The target, a GIY-YIG nuclease family protein from a Candidatus Lokiarchaeota archaeon, had this sequence: MRGTYLLSVALEKDAHITIGALGEIFFPPGSYIYVGSAMAQRGALTLEHRVRRHLLSPDEKSIRWHIDYFLANRETSIVSIHLIPSKIRLECLIAEGLLSNCDNSIPKFGCSDCKCESHLFYFNEYPNLETMLR

The starting binder, a nanobody of 117 residues, had this one: QVQLQESGGGLVQAGGSLRLSCKASGITDIINSMTWYRQAPGKERELVALINRRQSARTVDSVKGRFTISRDNVQNTVYLEMNNLKPEDTAVYYCNAKTRSGGRRYWGQGTQVTVSS

The predicted pose of the binder on its target:
Amino acid sequence: MRGTYLLSVALEKDAHITIGALGEIFFPPGSYIYVGSAMAQRGALTLEHRVRRHLLSPDEKSIRWHIDYFLANRETSIVSIHLIPSKIRLECLIAEGLLSNCDNSIPKFGCSDCKCESHLFYFNEYPNLETMLR
Amino acid sequence: QVQLQESGGGLVQAGGSLRLSCKASGITDIINSMTWYRQAPGKERELVALINRRQSARTVDSVKGRFTISRDNVQNTVYLEMNNLKPEDTAVYYCNAKTRSGGRRYWGQGTQVTVSS
Repeated sequence: MRGTYLLSVALEKDAHITIGALGEIFFPPGSYIYVGSAMAQRGALTLEHRVRRHLLSPDEKSIRWHIDYFLANRETSIVSIHLIPSKIRLECLIAEGLLSNCDNSIPKFGCSDCKCESHLFYFNEYPNLETMLR
Repeated sequence: QVQLQESGGGLVQAGGSLRLSCKASGITDIINSMTWYRQAPGKERELVALINRRQSARTVDSVKGRFTISRDNVQNTVYLEMNNLKPEDTAVYYCNAKTRSGGRRYWGQGTQVTVSS
């Protein structure tokens, strides 16, 4: 299945996390929304496999993407996952909507293959994604 | 252009209090959130407290219970009440505003806070 997915991640304590080439980044406690893309019909880059991989413990996978560094921190937990099946790429459109509504964002996070400002967005309170993304 | 002006910094003894202010002017867009950052010598800039336009506030663990952020949406001013100050709170404190359209960010020039032991 192709499409876009949103990971809702809680961080209970502040954290300093090294995010690959972005270096060490400070993360305040709160709610984070990550926008990911899975545009393959088969294999590791499908929606199902990509999401399953993010749910693995850090010891069960290699660190590859910015999100892997973030999720490897023990203070993070995935709270919910939203799947948006689509044959067209929607991740940057969705990221623009989140950027307009978030309390903060993590610059350049997850943006090596696109021109988006960020794919990781911070909210003081957990947002209602269905209302925000209509 | 949105312009931010910080004030209220200074020298204070440990255990003391300061109130920082940051006034936003030139506003043509909704300000989603206003944030205090600080940067100590030789360290990276770190978030201290954030308040959104709905008055929801967050503070980082190191200042929880000692610092309080508040926001006046009419005056477009954010405040940081700093109590029980410690030498490790010594830093330049920066105000930041994030607007809705395009997620643009604006920074003030900073105000020095020095806490002596």

The site centred on target residues Leu99 to Ser105, running from a helix into a strand. It also took in Tyr122, the loop residues Asn124 and Glu125, and a patch formed by Asp14, Phe26 and Pro28. In the starting design, CDR1 and CDR3 hydrogen-bonded to the central stretch, often to its backbone, while CDR2 reached from target Asp103 to Glu125. The nanobody framework contributed too: Tyr37 bonded to target Asn104, Leu47 and Val60 covered target Phe26, and Asp61 met target Asp14.

Residues are numbered sequentially along each chain, without an antibody scheme. All structures and outcomes were computed rather than measured, with each effect on binding inferred from how the interface of a modelled complex was rated. Each candidate was made from the current lead, initially the starting design.

The first candidate combined L50F and R105K. In CDR2, Leu50 had rested against target Asp103 and Tyr122, while Arg105 in CDR3 had hydrogen-bonded to target Asn104 and Ser105. Predicted binding was greatly reduced, and the nanobody could not be placed reliably. The phenyl ring may have been too bulky, or lysine may have lacked the bonding geometry of arginine's guanidinium group.

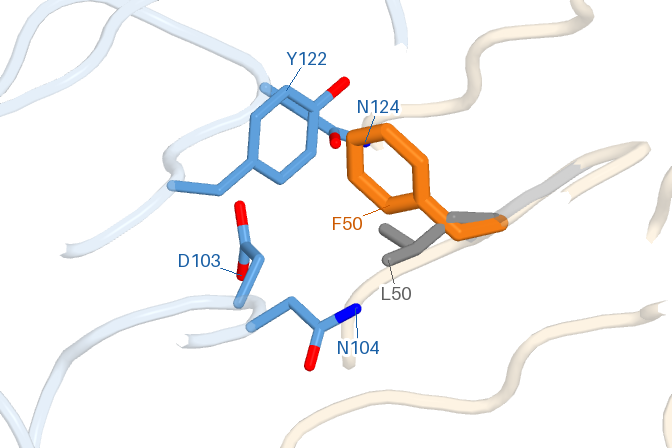
L50F is overlaid on the earlier pose near target Asp103 and Tyr122, with the old side chain gray, the new one orange and target residues blue. Each close-up shows one of several predicted models, with close polar atoms joined by dashes; the text goes by what most predictions agree on, which may be fewer bonds.

I51S changed a CDR2 residue that had no lasting contact with the target. By the model, this candidate was far less likely to bind, and its position on the target was uncertain. Lost contacts could not explain this. Isoleucine here usually points into the nanobody core, so a small polar replacement may have loosened the support for CDR2.

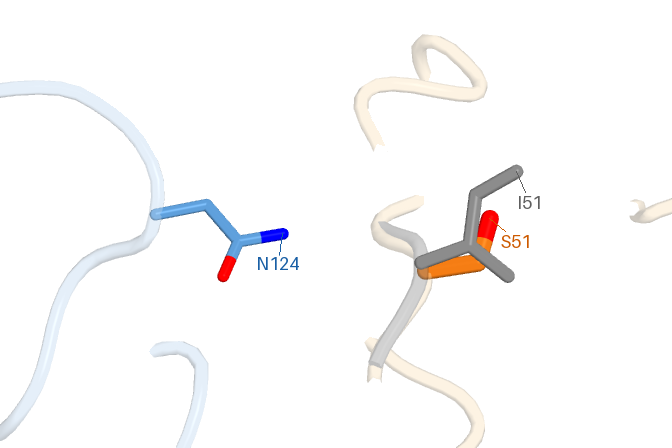
I51S is shown with target Asn124.

L50T put a smaller, branched residue in place of the leucine that lay against target Asp103 and Tyr122. Predicted binding was essentially unchanged, and the current lead was kept. Thr50 touched only Tyr122. Elsewhere, binder Lys98 gained packing against target Asn104, while hydrogen bonds from binder Ser56 to target Glu125 and from binder Arg105 to the target Ser105 side chain disappeared. The position apparently tolerated a modest loss of volume.

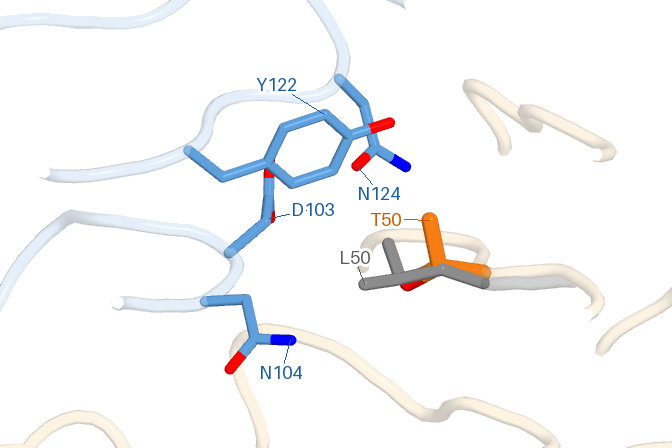
L50T is shown among target Asp103, Asn104, Tyr122 and Asn124.

Next came I51G with R100K. Ile51 had no regular partner, whereas Arg100 in CDR3 had leaned on target Ser100 and hydrogen-bonded to Asn101. Predicted binding fell sharply, and no dependable complex emerged. Given the result of I51S, removing the isoleucine was the likelier cause, although this pair did not separate the effects.

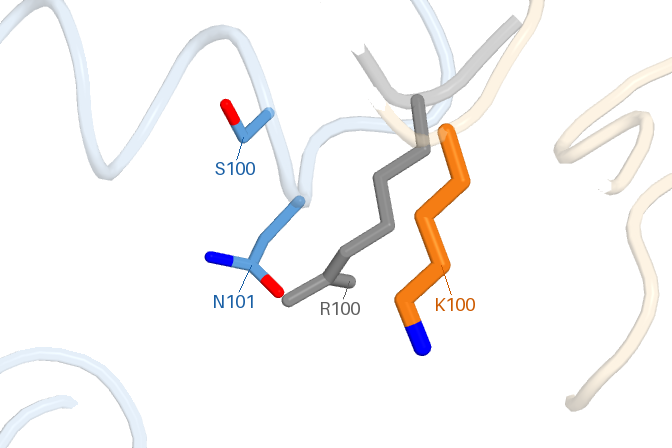
R100K is overlaid on the earlier pose beside target Ser100 and Asn101.

S56Y altered a CDR2 serine that had bonded through its backbone to target Asn124, and had both touched and hydrogen-bonded to Glu125. The model made this candidate much less likely to bind and gave it no settled placement. Tyrosine retains a hydroxyl but carries it beyond a large ring, which probably fitted poorly so close to the target loop.

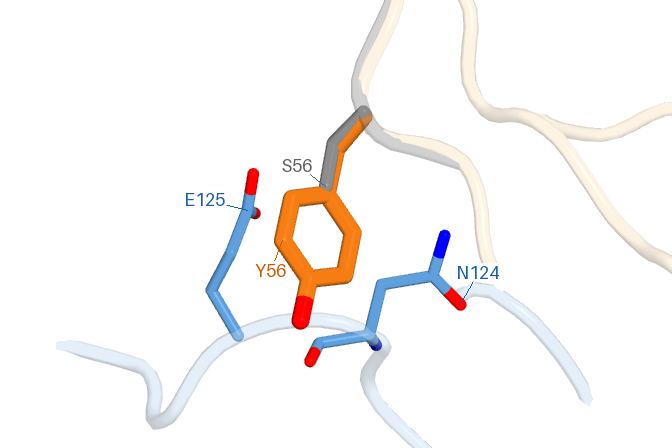
S56Y is overlaid on the earlier pose beside target Asn124 and Glu125.

In CDR1, N32K replaced an asparagine that had hydrogen-bonded to the backbone of target Ser100 and Cys102. A large reduction in predicted binding followed, with no trustworthy arrangement of the chains. A short amide suits the exposed backbone at the end of a helix, and lysine was perhaps too long to meet the same atoms.

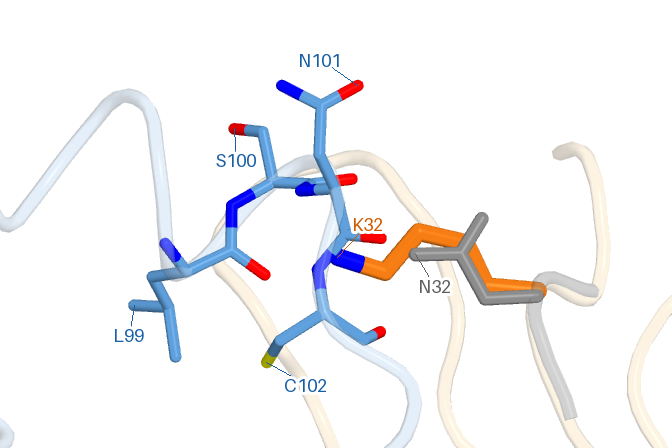
N32K is overlaid on the earlier pose along target Leu99 to Cys102.

Another candidate paired N32D, at that same backbone-binding asparagine, with G102S, at a CDR3 glycine that had only grazed target Leu99. It was far less likely to bind, by the model, and its contacts could not be assigned. Aspartate has asparagine's shape but cannot donate a side-chain hydrogen bond, a plausible cause, though the new serine might also have contributed.

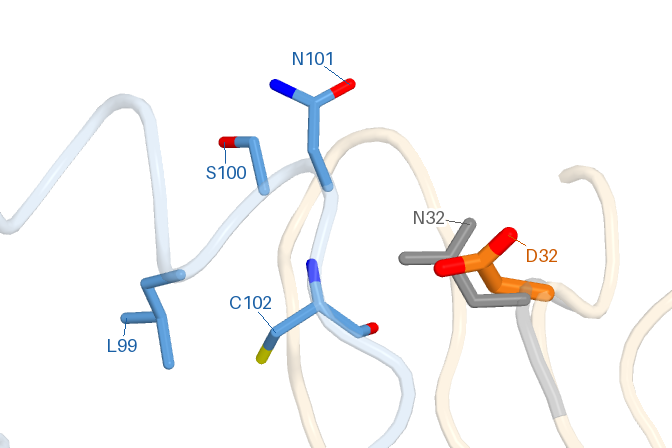
N32D is overlaid on the earlier pose near target Ser100 and Cys102.

N52R exchanged the CDR2 asparagine that had nestled against target Asp103 and hydrogen-bonded to it. Predicted binding was much reduced, leaving no credible complex. Although arginine complements aspartate in charge, its long side chain probably lacked room where a compact amide already reached its partner.

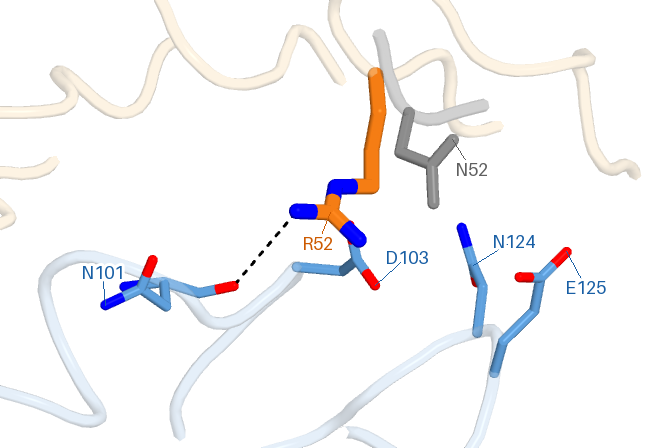
N52R is shown with target Asn101, Asp103, Asn124 and Glu125.

K98R and G102R were made together in CDR3. Lys98 had hydrogen-bonded to the backbone of target Leu99 and Cys102 and lain against Cys102, while binder Gly102 had brushed Leu99. Predicted binding improved, and this candidate became the current lead. Arg98 engaged residues further along the target, resting on Asn104 and hydrogen-bonding to Ser105. Binder Arg102 still only skimmed Leu99, and binder Ser56 lost its packing against target Glu125. The flat guanidinium of Arg98 may have suited the polar strand, but neither mutation was tested alone.

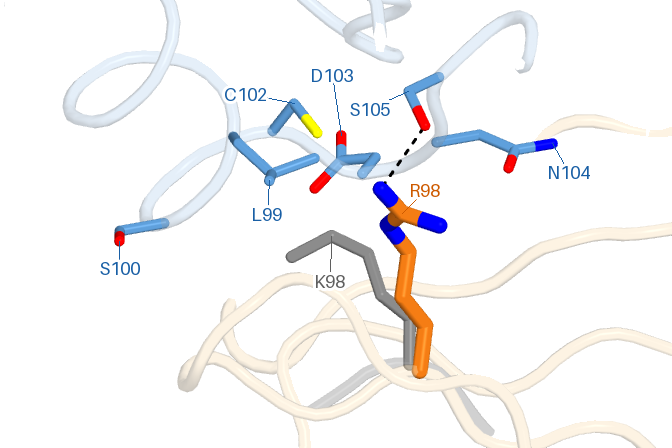
K98R is shown beside target Leu99, Cys102, Asn104 and Ser105.

The following candidate carried R58W and R102Q. Arg58 in CDR2 had lain along target Asn124 and bonded to its backbone, and Arg102 had made glancing contact with target Leu99. The modelled likelihood of binding dropped steeply, and no reliable placement was found. Exchanging a flexible hydrogen-bond donor for a rigid indole seemed the greater disturbance, although each mutation also removed a positive charge.

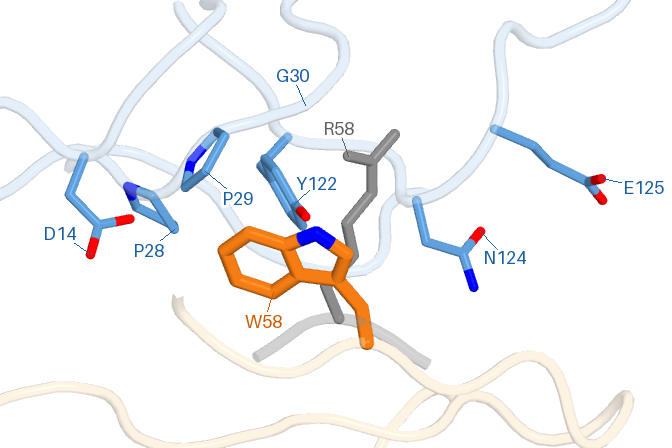
R58W is shown with target Pro28, Tyr122, Asn124 and Glu125.

S56K changed the serine that, in the current lead, bonded to target Glu125 and, through its own backbone, to Asn124. Predicted binding was greatly reduced. Lys56 kept the backbone bond and lay against Glu125, but formed neither a hydrogen bond nor a salt bridge with it. L50T had lost the same hydrogen bond at no evident cost, so the results with lysine and tyrosine suggested that small size also mattered here.

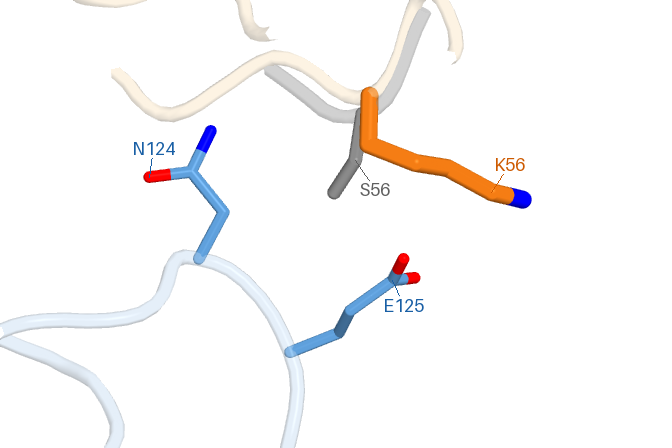
S56K is shown beside target Asn124 and Glu125.

R98S and R105S shortened two CDR3 arginines. Arg98 had rested on target Asn104 and bonded to Ser105, while binder Arg105 had bonded to target Asn104 and the backbone of Ser105. The model rated this candidate far less likely to bind and could not position it with confidence. The serines were presumably too short to reach the strand, though their shares of the loss were unknown.

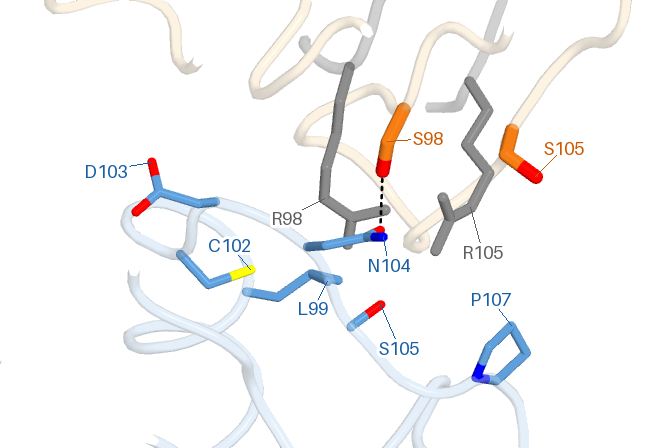
R98S and R105S are shown with target Asp103, Asn104, Ser105 and Pro107.

Q55L was then combined with R100K. Gln55 in CDR2 had no persistent partner, and Arg100 by this stage merely leaned on target Ser100. The resulting candidate was more likely to bind, by the model, and took over as the current lead. Lys100 kept that packing and added hydrogen bonds to target Asn101 and the Ser100 backbone, while Leu55 remained without a regular contact. Lysine may have fitted the helix end better, though an indirect effect of Leu55 was possible. The result also pointed further to I51G as the cause of the earlier loss alongside R100K.

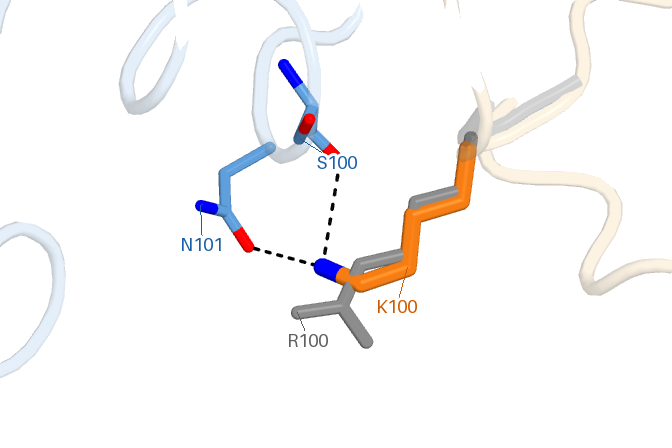
R100K is shown beside target Ser100 and Asn101.

R98S, made alone, removed the arginine that lay on target Asn104 and bonded to Ser105. Predicted binding fell heavily, and the complex was left undefined. Shortening this residue was thus damaging even with binder Arg105 present. Since lysine and arginine had both supported an interface, the position seemed to need length, positive charge or both.

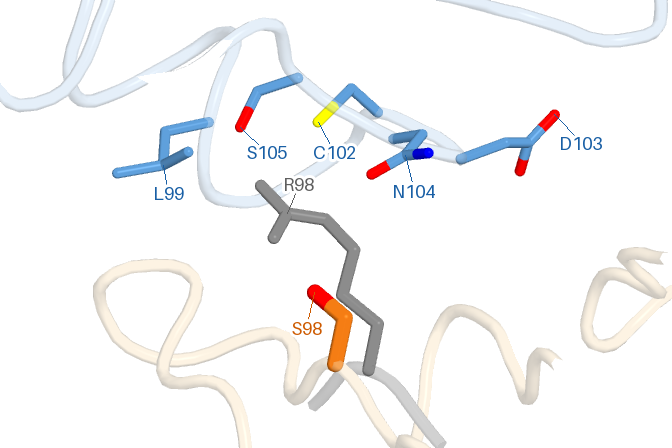
R98S is shown with target Leu99, Cys102, Asn104 and Ser105.

L50I moved the branch point of a leucine that now touched only target Asp103. Predicted binding was improved, and the mutation was carried into the current lead. Ile50 fitted against both Asp103 and Tyr122, and its backbone hydrogen-bonded to target Asn124. Like threonine, isoleucine branches close to the backbone, but its greater nonpolar volume may have let it span the two residues.

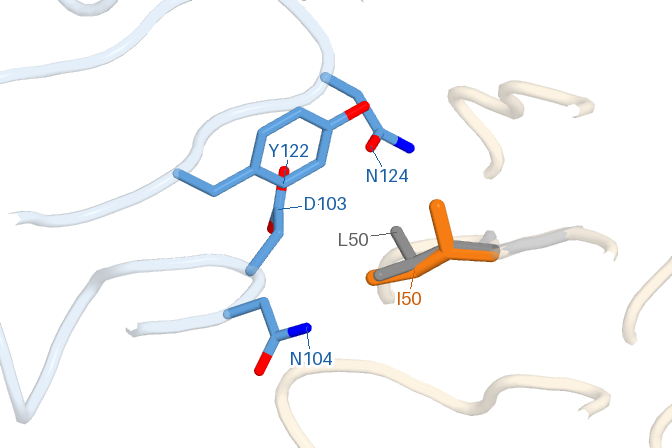
L50I is shown among target Asp103, Asn104, Tyr122 and Asn124.

R54K altered a CDR2 arginine that had formed a salt bridge with target Glu125 in the starting design but had no stable contact in the current lead. By the model, the candidate was less likely to bind, and it was set aside. Lys54 found no steady partner either, so the contacts did not explain the difference.

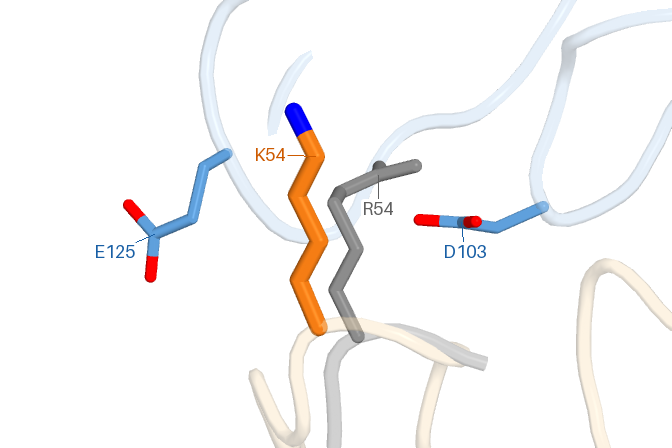
R54K is shown with target Asp103 and Glu125.

N32D, on its own, changed the CDR1 asparagine that still bonded to the backbone of target Ser100. Predicted binding was severely reduced, with no convincing placement. Because the side chain's size hardly changed, the likely cause was chemical: a hydrogen-bond donor had given way to a negative charge, probably facing backbone carbonyls.

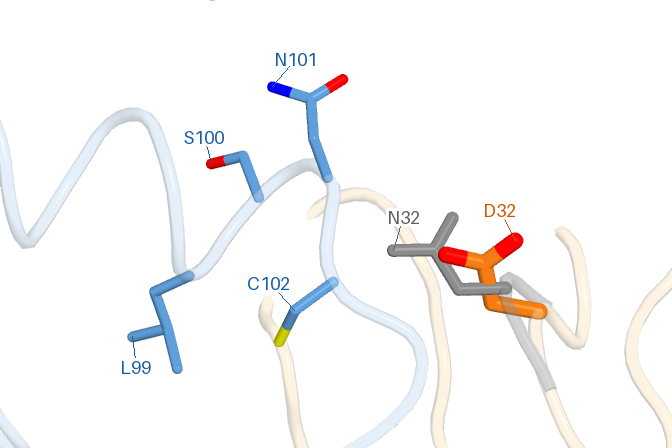
N32D is shown along target Leu99 to Cys102.

The best design overall carried L50I, Q55L, K98R, R100K and G102R. Its interface was predicted with confidence, and by the model it was far more likely to bind than the starting nanobody.

Its sequence was: QVQLQESGGGLVQAGGSLRLSCKASGITDIINSMTWYRQAPGKERELVAIINRRLSARTVDSVKGRFTISRDNVQNTVYLEMNNLKPEDTAVYYCNARTKSRGRRYWGQGTQVTVSS

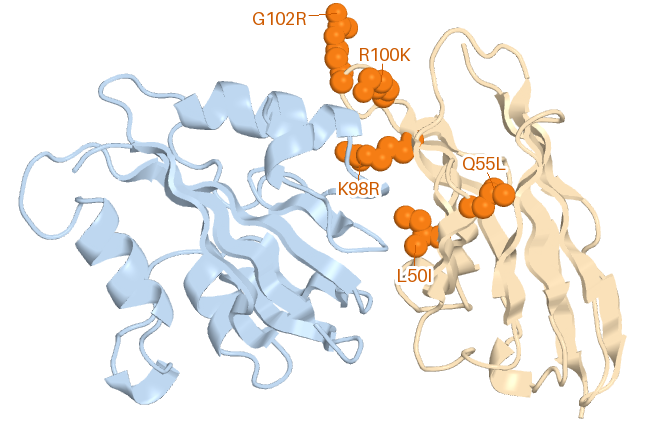
The whole final complex is shown with the target pale blue, the binder pale orange and the side chains that differ from the start as orange spheres.

Against this target, the predictions favored a binder that lined the stretch from Ser100 to Ser105 with hydrogen-bond donors of suitable reach. On the binder, that meant a neutral amide at position 32, compact Ser33 and Asn52 against target Asp103, and long basic side chains in CDR3, where Arg98 and Arg105 met the strand and Lys100 the helix end. Position 50 did best with a medium, branched aliphatic residue spanning target Asp103 and Tyr122. A small Ser56 and a flexible Arg58 held the target's Asn124 loop, while framework Leu47 and Val60, which were never varied, gave nonpolar cover to target Phe26.

The predictions disfavored either charge at binder position 32, large residues at 52 and 56, serine at 98 and, less strongly, lysine at 54. Aromatic residues at 50 and 58 and replacements of Arg105 were suspect, though tested only in pairs. Placing a new positive charge beside a target carboxylate did not suffice, and the predictions favored keeping hydrophobic Ile51 even though it had no steady contact with the target.